The target is an OmpR/PhoB-type domain-containing protein from Actinomycetes.

Target sequence: MRTMLVTLSLEAGRAVSCAELADELWAGQEIGNISNALQAHATRVRKVLEAPGRSGTSLVCSVAGGYRLDVSPNCIDAHRFLRLASDGSAALAGDPGRALRVLEAALALWRGPALLDAGAGLRCRSAATLFEERRTTVWEMLVIARLILGDESRAVAELGQLVAQNPLSERFCELLMLALYRAGRQSDALQLFRVMQRRLDEELGVRPGGALQRRHSEILAQDPALARHDVLWRATRNPGRDGLLAVR

Starting minibinder: MTDEEFDRKMEEFRERLARLPRNSPNVKKAIDLLSSARYYFEDSPPEDPEQREKLERIFKKVEELIDEEES

Here is the predicted structure of the unmutated complex.
Amino acid sequence: MRTMLVTLSLEAGRAVSCAELADELWAGQEIGNISNALQAHATRVRKVLEAPGRSGTSLVCSVAGGYRLDVSPNCIDAHRFLRLASDGSAALAGDPGRALRVLEAALALWRGPALLDAGAGLRCRSAATLFEERRTTVWEMLVIARLILGDESRAVAELGQLVAQNPLSERFCELLMLALYRAGRQSDALQLFRVMQRRLDEELGVRPGGALQRRHSEILAQDPALARHDVLWRATRNPGRDGLLAVR
Amino acid sequence: MTDEEFDRKMEEFRERLARLPRNSPNVKKAIDLLSSARYYFEDSPPEDPEQREKLERIFKKVEELIDEEES
Repeated sequence: MRTMLVTLSLEAGRAVSCAELADELWAGQEIGNISNALQAHATRVRKVLEAPGRSGTSLVCSVAGGYRLDVSPNCIDAHRFLRLASDGSAALAGDPGRALRVLEAALALWRGPALLDAGAGLRCRSAATLFEERRTTVWEMLVIARLILGDESRAVAELGQLVAQNPLSERFCELLMLALYRAGRQSDALQLFRVMQRRLDEELGVRPGGALQRRHSEILAQDPALARHDVLWRATRNPGRDGLLAVR
Repeated sequence: MTDEEFDRKMEEFRERLARLPRNSPNVKKAIDLLSSARYYFEDSPPEDPEQREKLERIFKKVEELIDEEES
């Protein structure tokens, strides 16, 4: 039931064939009567989606060869999340206050992995992987907005959790070092670099990347550039290609 | 490493990770490593002699995590 709802929601307003739904629900399994099994799932999805008092109307439409969810993509949490993330990205450089509000709204739609934890279907699992990647990027944009707005205290707290959850992320480490430095905690920022350096060596046998090493050197030198916002977007090799945070 | 080679490798790993349990510690660590690989790839110039070596070490660790989870 959840897998069918997620699959239809990813294609809101468009038909999904019975074959596509069956592959998503029962990949590699033999099902005696696919049509009847899909109809049972559709009935359960309709019951979940049905508003009290709406007679004769169904959001899950049976169409020739498949099913369709008849709602605006903007009403589906997954589509709303992607739209809010895109809006936040577009606003980040010019209107960081708006970007922060929009990015917070995007994260509020995220109720853990349950929305996209939809079982064995490859389409749903691939979508969930992409949404997890996008959620991480939304967090990056959110903490960048906090730093632009001068809220180092909140940025330090949030980045501390992000580094704990992503212990090999040089990007979150770099942003936390900057946040700590701006909060007057230079020695904590320098210690964080040493912790990450050790972690990269022990886990991967590699040195920190150029951007993290540059941030470390800038902090050691108390470089005035660290107060500017352009340090938040440095060192993209191909700005705008697939870079979520590329500034236009 | 070329942009096309990097993108192909990243997509290959994403597809393999999509087939694994999302809450696995190995899967979470592999996703973090792929994000680090993208960050480093975008940060280093194409002529950087360390770029391929670092990316290959990251990709090798991702491969090990996926293989461990699949076994």

All structures and binding effects described here are predicted by computation, not measured.

## Round 1

What does S36N/K54Q do to the starting binder?

The modelled interaction gets much stronger, and this becomes the template, the design that further changes build on. In helix 2, Ser36 hydrogen-bonds to the backbone of target Leu168; the larger Asn also reaches that of Glu170. In helix 3, Gln54 keeps Lys54's bond to the target's Arg207 backbone but gives up Val206 packing and a Glu170 salt bridge. Neither change can be credited alone.

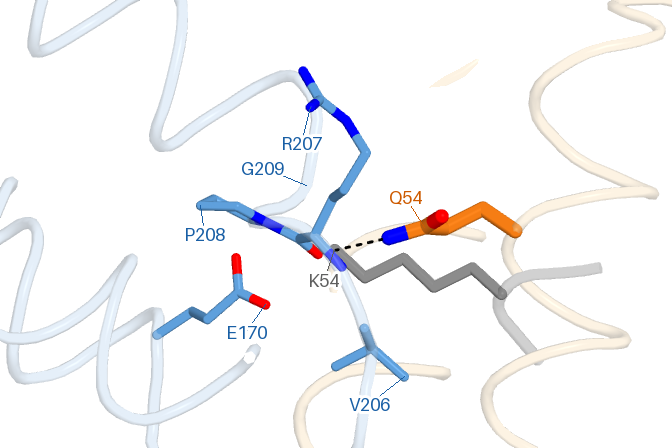
K54Q near target Glu170, Val206 and Arg207, with the old side chain gray, the new one orange and target residues blue. Throughout, dashed lines are the polar contacts of just the one model drawn; a bond that most other predictions lack is treated as absent in the text.

## Round 2

How does D32Y/F41D, in helix 2, compare?

It ranks far worse and is dropped. Tyr32 still touches target Asn166 but loses Asp32's packing and backbone bond with Leu168. Asp41 swaps Phe41's packing on target Arg237 for a salt bridge. The lost packing may matter, though the two effects cannot be separated.

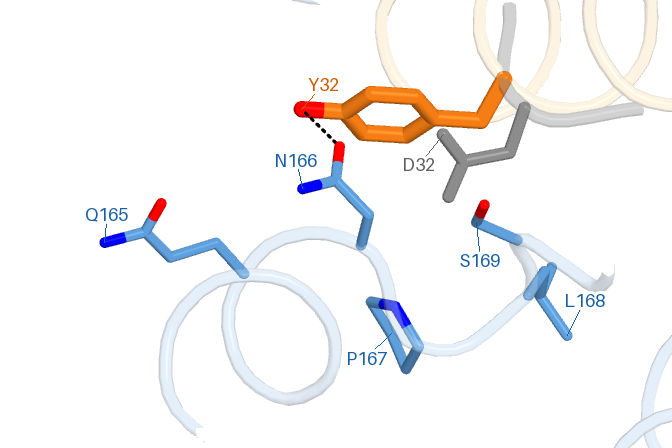
D32Y beside target Asn166 and Leu168.

## Round 3

What follows from D3E/D32F/D43L?

This is expected to be a much weaker binder, so the template stays. The changes lengthen Asp3 in helix 1, which pairs with target Arg237 and Arg241, and remove two helix 2 carboxylates, bonded to the target's Leu168 backbone and Arg214. The variant cannot be placed reliably on the target, so its contacts are unknown.

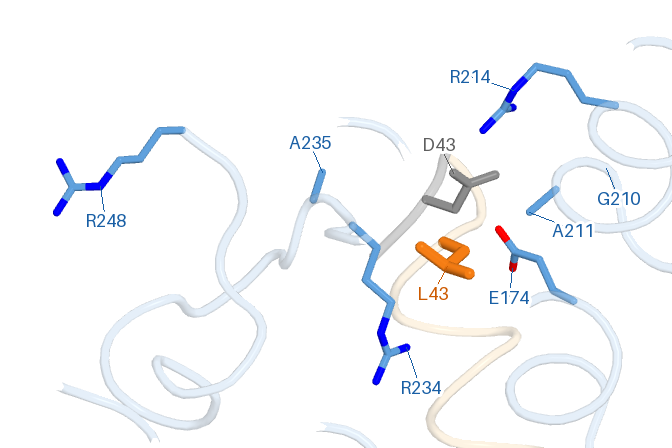
D43L with target Ala211, Arg214 and Arg234.

## Round 4

What is the effect of R57K in helix 3?

It is inferior by the score and is set aside. Arg57 only grazes target Arg207, whereas Lys57 packs on Val206 with its positive charge near Arg207. Repulsion may contribute, as may binder Asp32 losing its bond to the target's Leu168 backbone.

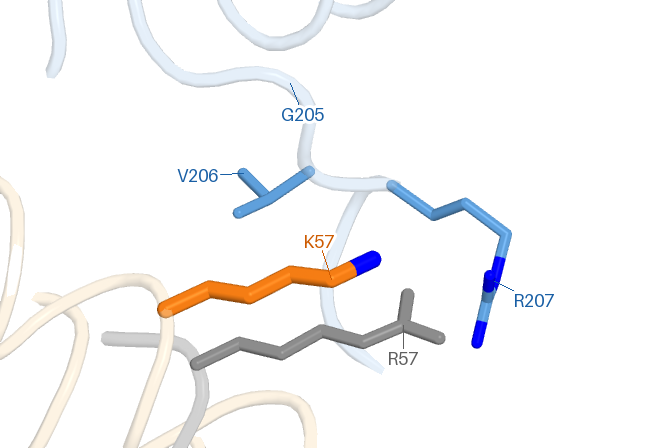
R57K beside target Gly205, Val206 and Arg207.

## Round 5

How does Y40R fare in helix 2?

It is expected to enhance affinity and becomes the template. Tyr40 simply rests on target Gly209. Arg40 keeps that contact, adds a salt bridge to Glu170 and hydrogen-bonds to the Arg207 backbone, while binder Asn36 gains a bond to the Glu170 side chain. A long, positive hydrogen-bond donor seems well matched to this acidic spot.

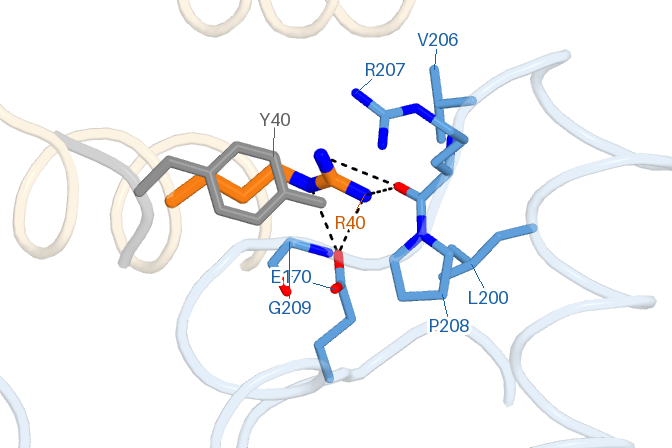
Y40R among target Glu170, Arg207 and Gly209.

## Round 6

Does R22L, in the loop after helix 1, make a difference?

The ranking is essentially unchanged, and the template stays. Both Arg and Leu pack on target Ala128, so the charge appears dispensable here.

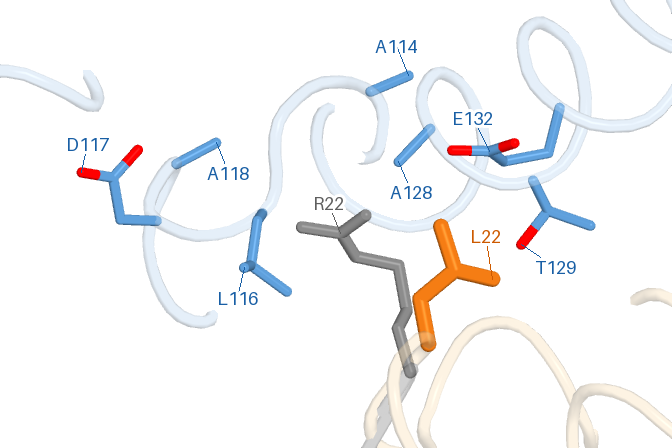
R22L near target Ala128 and Glu132.

## Round 7

What happens with R22L/F41V/R57K?

The combination ranks better, and all three changes enter the template. Leu22 keeps the contact with target Ala128, and Lys57, like Arg57 in this template, meets the Gly205 backbone and Val206. Val41 replaces Phe41's packing on target Arg237 with a hydrogen bond from its own backbone, and binder Glu42 gains a salt bridge to Arg234.

Alone, R22L was neutral and R57K ranked worse on an earlier template. That makes F41V a plausible contributor, but it is not tested by itself.

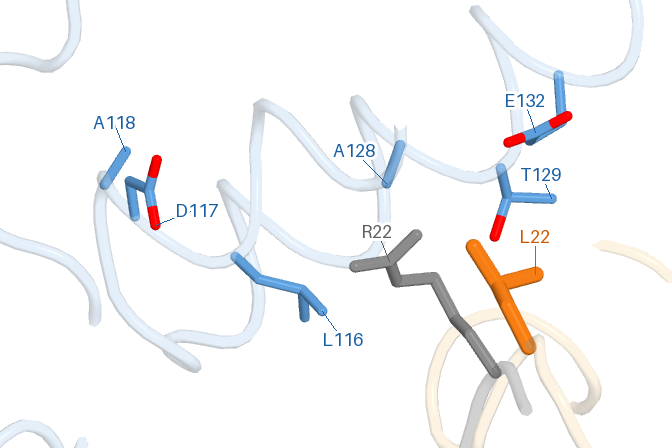
R22L with target Ala128, Thr129 and Glu132.

## Round 8

What comes of D43N at the end of helix 2?

The modelled interaction gets weaker, so Asp43 stays. Asn keeps the packing on target Ala211 but trades the Arg214 salt bridge for a bond to the Ala235 backbone. Binder residues 3, 41 and 42 also lose bonds to target Arg237. Since the side chains are similar in shape, charge is the likely difference.

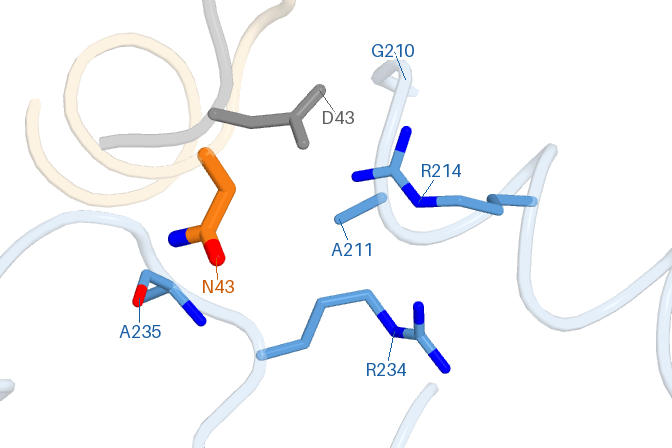
D43N near target Ala211, Arg214 and Ala235.

## Round 9

How does the binder respond to A18I in helix 1?

It scores about level with the template and is not kept. Ala18 hardly reaches the target, while Ile packs on its Leu122 and Thr129. Packing lost at binder Asp3 and Asp32 may offset this.

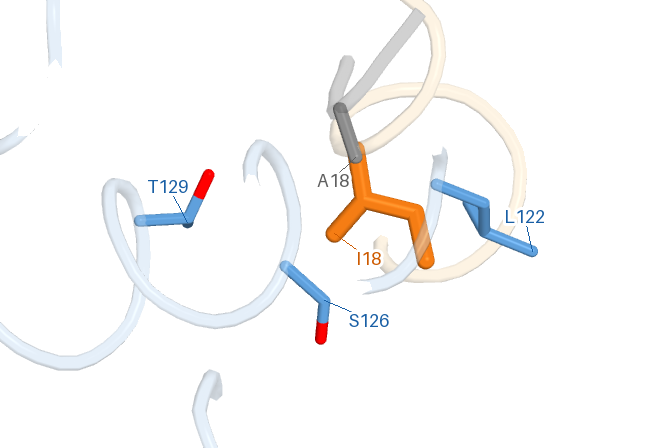
A18I facing target Leu122, Ser126 and Thr129.

## Round 10

Where does R40D/D43T rank?

It ranks worse, leaving the template in place. Asp40 loses Arg40's contacts and puts a negative charge beside target Glu170. Thr43 gives up the salt bridge to target Arg214 and only brushes the surface. Either lost charge pair could account for the decline.

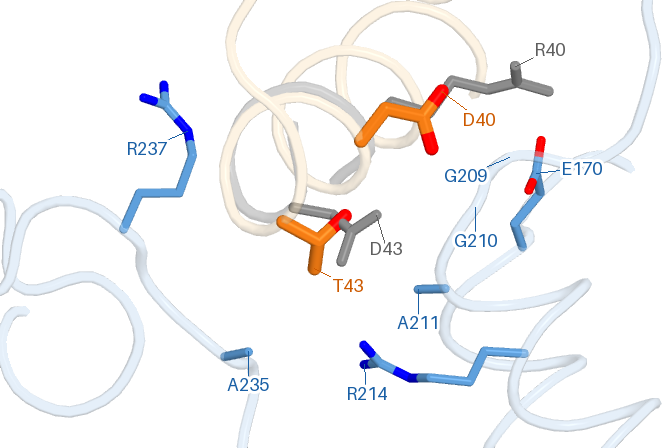
R40D/D43T with target Glu170, Ala211 and Arg214.

## Round 11

What does L22F/Y39N/Q54V do?

Predicted binding is about the same, and the changes are dropped. Phe22 extends its packing from target Ala128 to Thr129 and Glu132. In helix 2, Asn39 loses Tyr39's packing on target Glu170, Arg171 and Ala211 and its bond to Glu174. Val54 still touches target Val206 but cannot hydrogen-bond to the Arg207 backbone. Gains and losses may cancel.

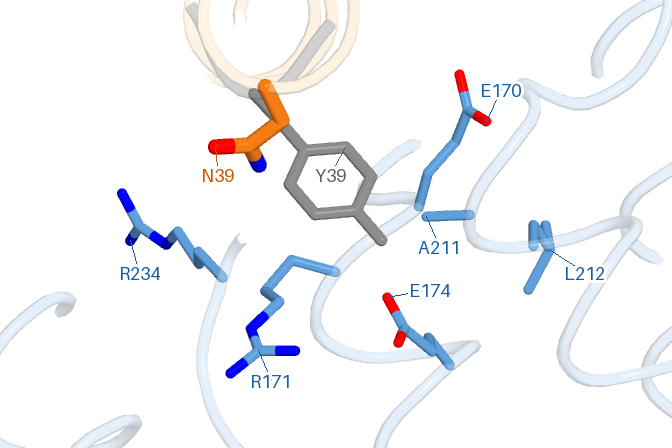
Y39N near target Glu170, Arg171 and Glu174.

## Round 12

What if R40Y restores the starting residue?

The result is far inferior by the score, and Arg40 stays. Tyr packs on target Glu170 and Gly209 and hydrogen-bonds to Glu170, but lacks the salt bridge and the Arg207 backbone bond. Binder Asn36 also loses its bond to the Glu170 side chain. As in round 5, a neutral ring seems a poor substitute for arginine.

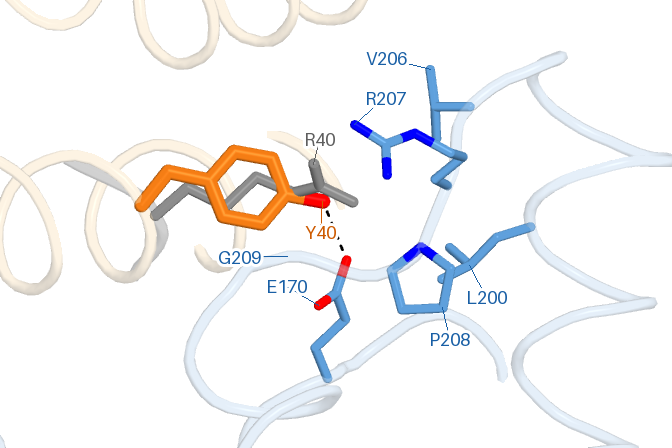
R40Y among target Glu170, Arg207 and Gly209.

## Round 13

How does D7N/R40S perform?

It is expected to reduce affinity and is not adopted. In helix 1, Asn7 loses Asp7's salt bridge to target Arg241, and neither it nor the short Ser40 holds a steady target contact. This fits the other results at position 40, although D7N may share the cost.

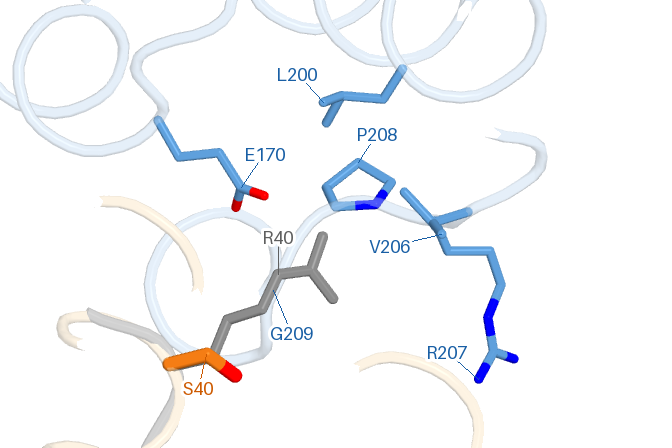
R40S near target Glu170, Arg207 and Gly209.

## Round 14

What does N36H bring to helix 2?

The design is expected to be a weaker binder, so Asn36 remains. His still packs on and hydrogen-bonds to target Glu170, but loses the bonds to the Leu168 and Glu170 backbone. The compact amide probably fits this stretch of main chain better than a ring does.

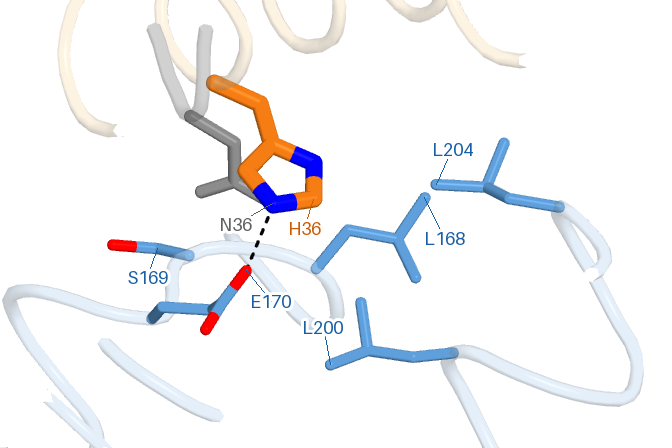
N36H beside target Leu168, Ser169 and Glu170.

## Round 15

What is the outcome of D3N/S44A?

The score hardly moves, and the template stands. Asn3 replaces Asp3's salt bridges to target Arg237 and Arg241 with a hydrogen bond to Arg237. Binder loop residue 44 only skims Arg237 as either Ser or Ala. The contacts do not clearly explain why the lost bridges cost so little.

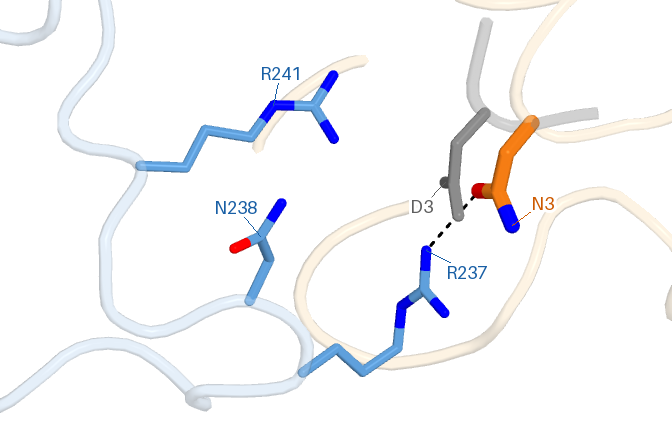
D3N with target Arg237, Asn238 and Arg241.

## Round 16

How does K29M, in helix 2, turn out?

The modelled interaction is about as strong as before, and Lys29 stays. Met keeps the packing on target Leu168 but loses the salt bridge to Glu203, suggesting that this bridge adds little.

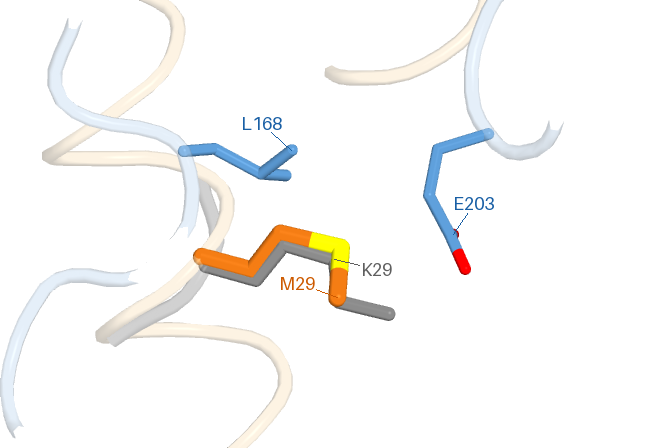
K29M beside target Leu168 and Glu203.

## What the target wants

The best design is the round 7 template, which carries R22L/S36N/Y40R/F41V/K54Q/R57K and ranks far better than the start.

Final sequence: MTDEEFDRKMEEFRERLARLPLNSPNVKKAIDLLSNARYRVEDSPPEDPEQREQLEKIFKKVEELIDEEES

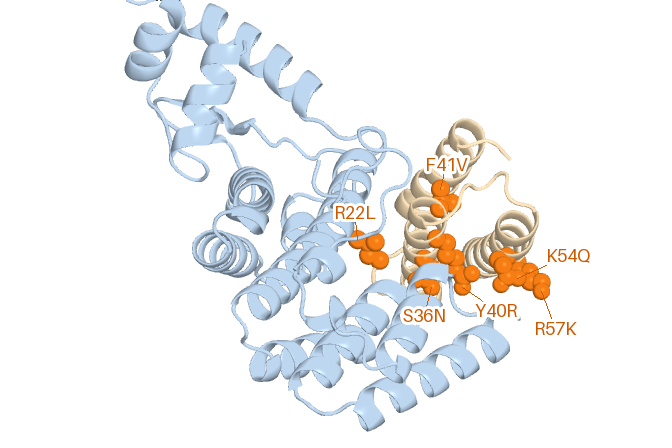
The final complex, with the target pale blue, the binder pale orange and side chains that differ from the start as orange spheres.

The predictions favor an interface built on the binder's helix 2. The clearest preferences are Arg40, bridging target Glu170 and the Arg207 backbone; Asn36, bonding to the Leu168 and Glu170 backbone; and a negative charge at 43, facing Arg214. Binder Leu33, Gln54, Lys57 and Lys61 pack along target Leu168, Leu204 and Val206, while Asp3, Asp7 and Glu42 meet its arginines 234, 237 and 241, though these contacts are less well tested.

Binder positions 18, 22 and 29 tolerate the hydrophobic changes tried, and 3 and 44 also look forgiving. The predictions argue against Tyr at 40, His at 36 and Asn at 43. Asp or Ser at 40 and aromatics at 32 also look unfavorable, although they appear only alongside other changes.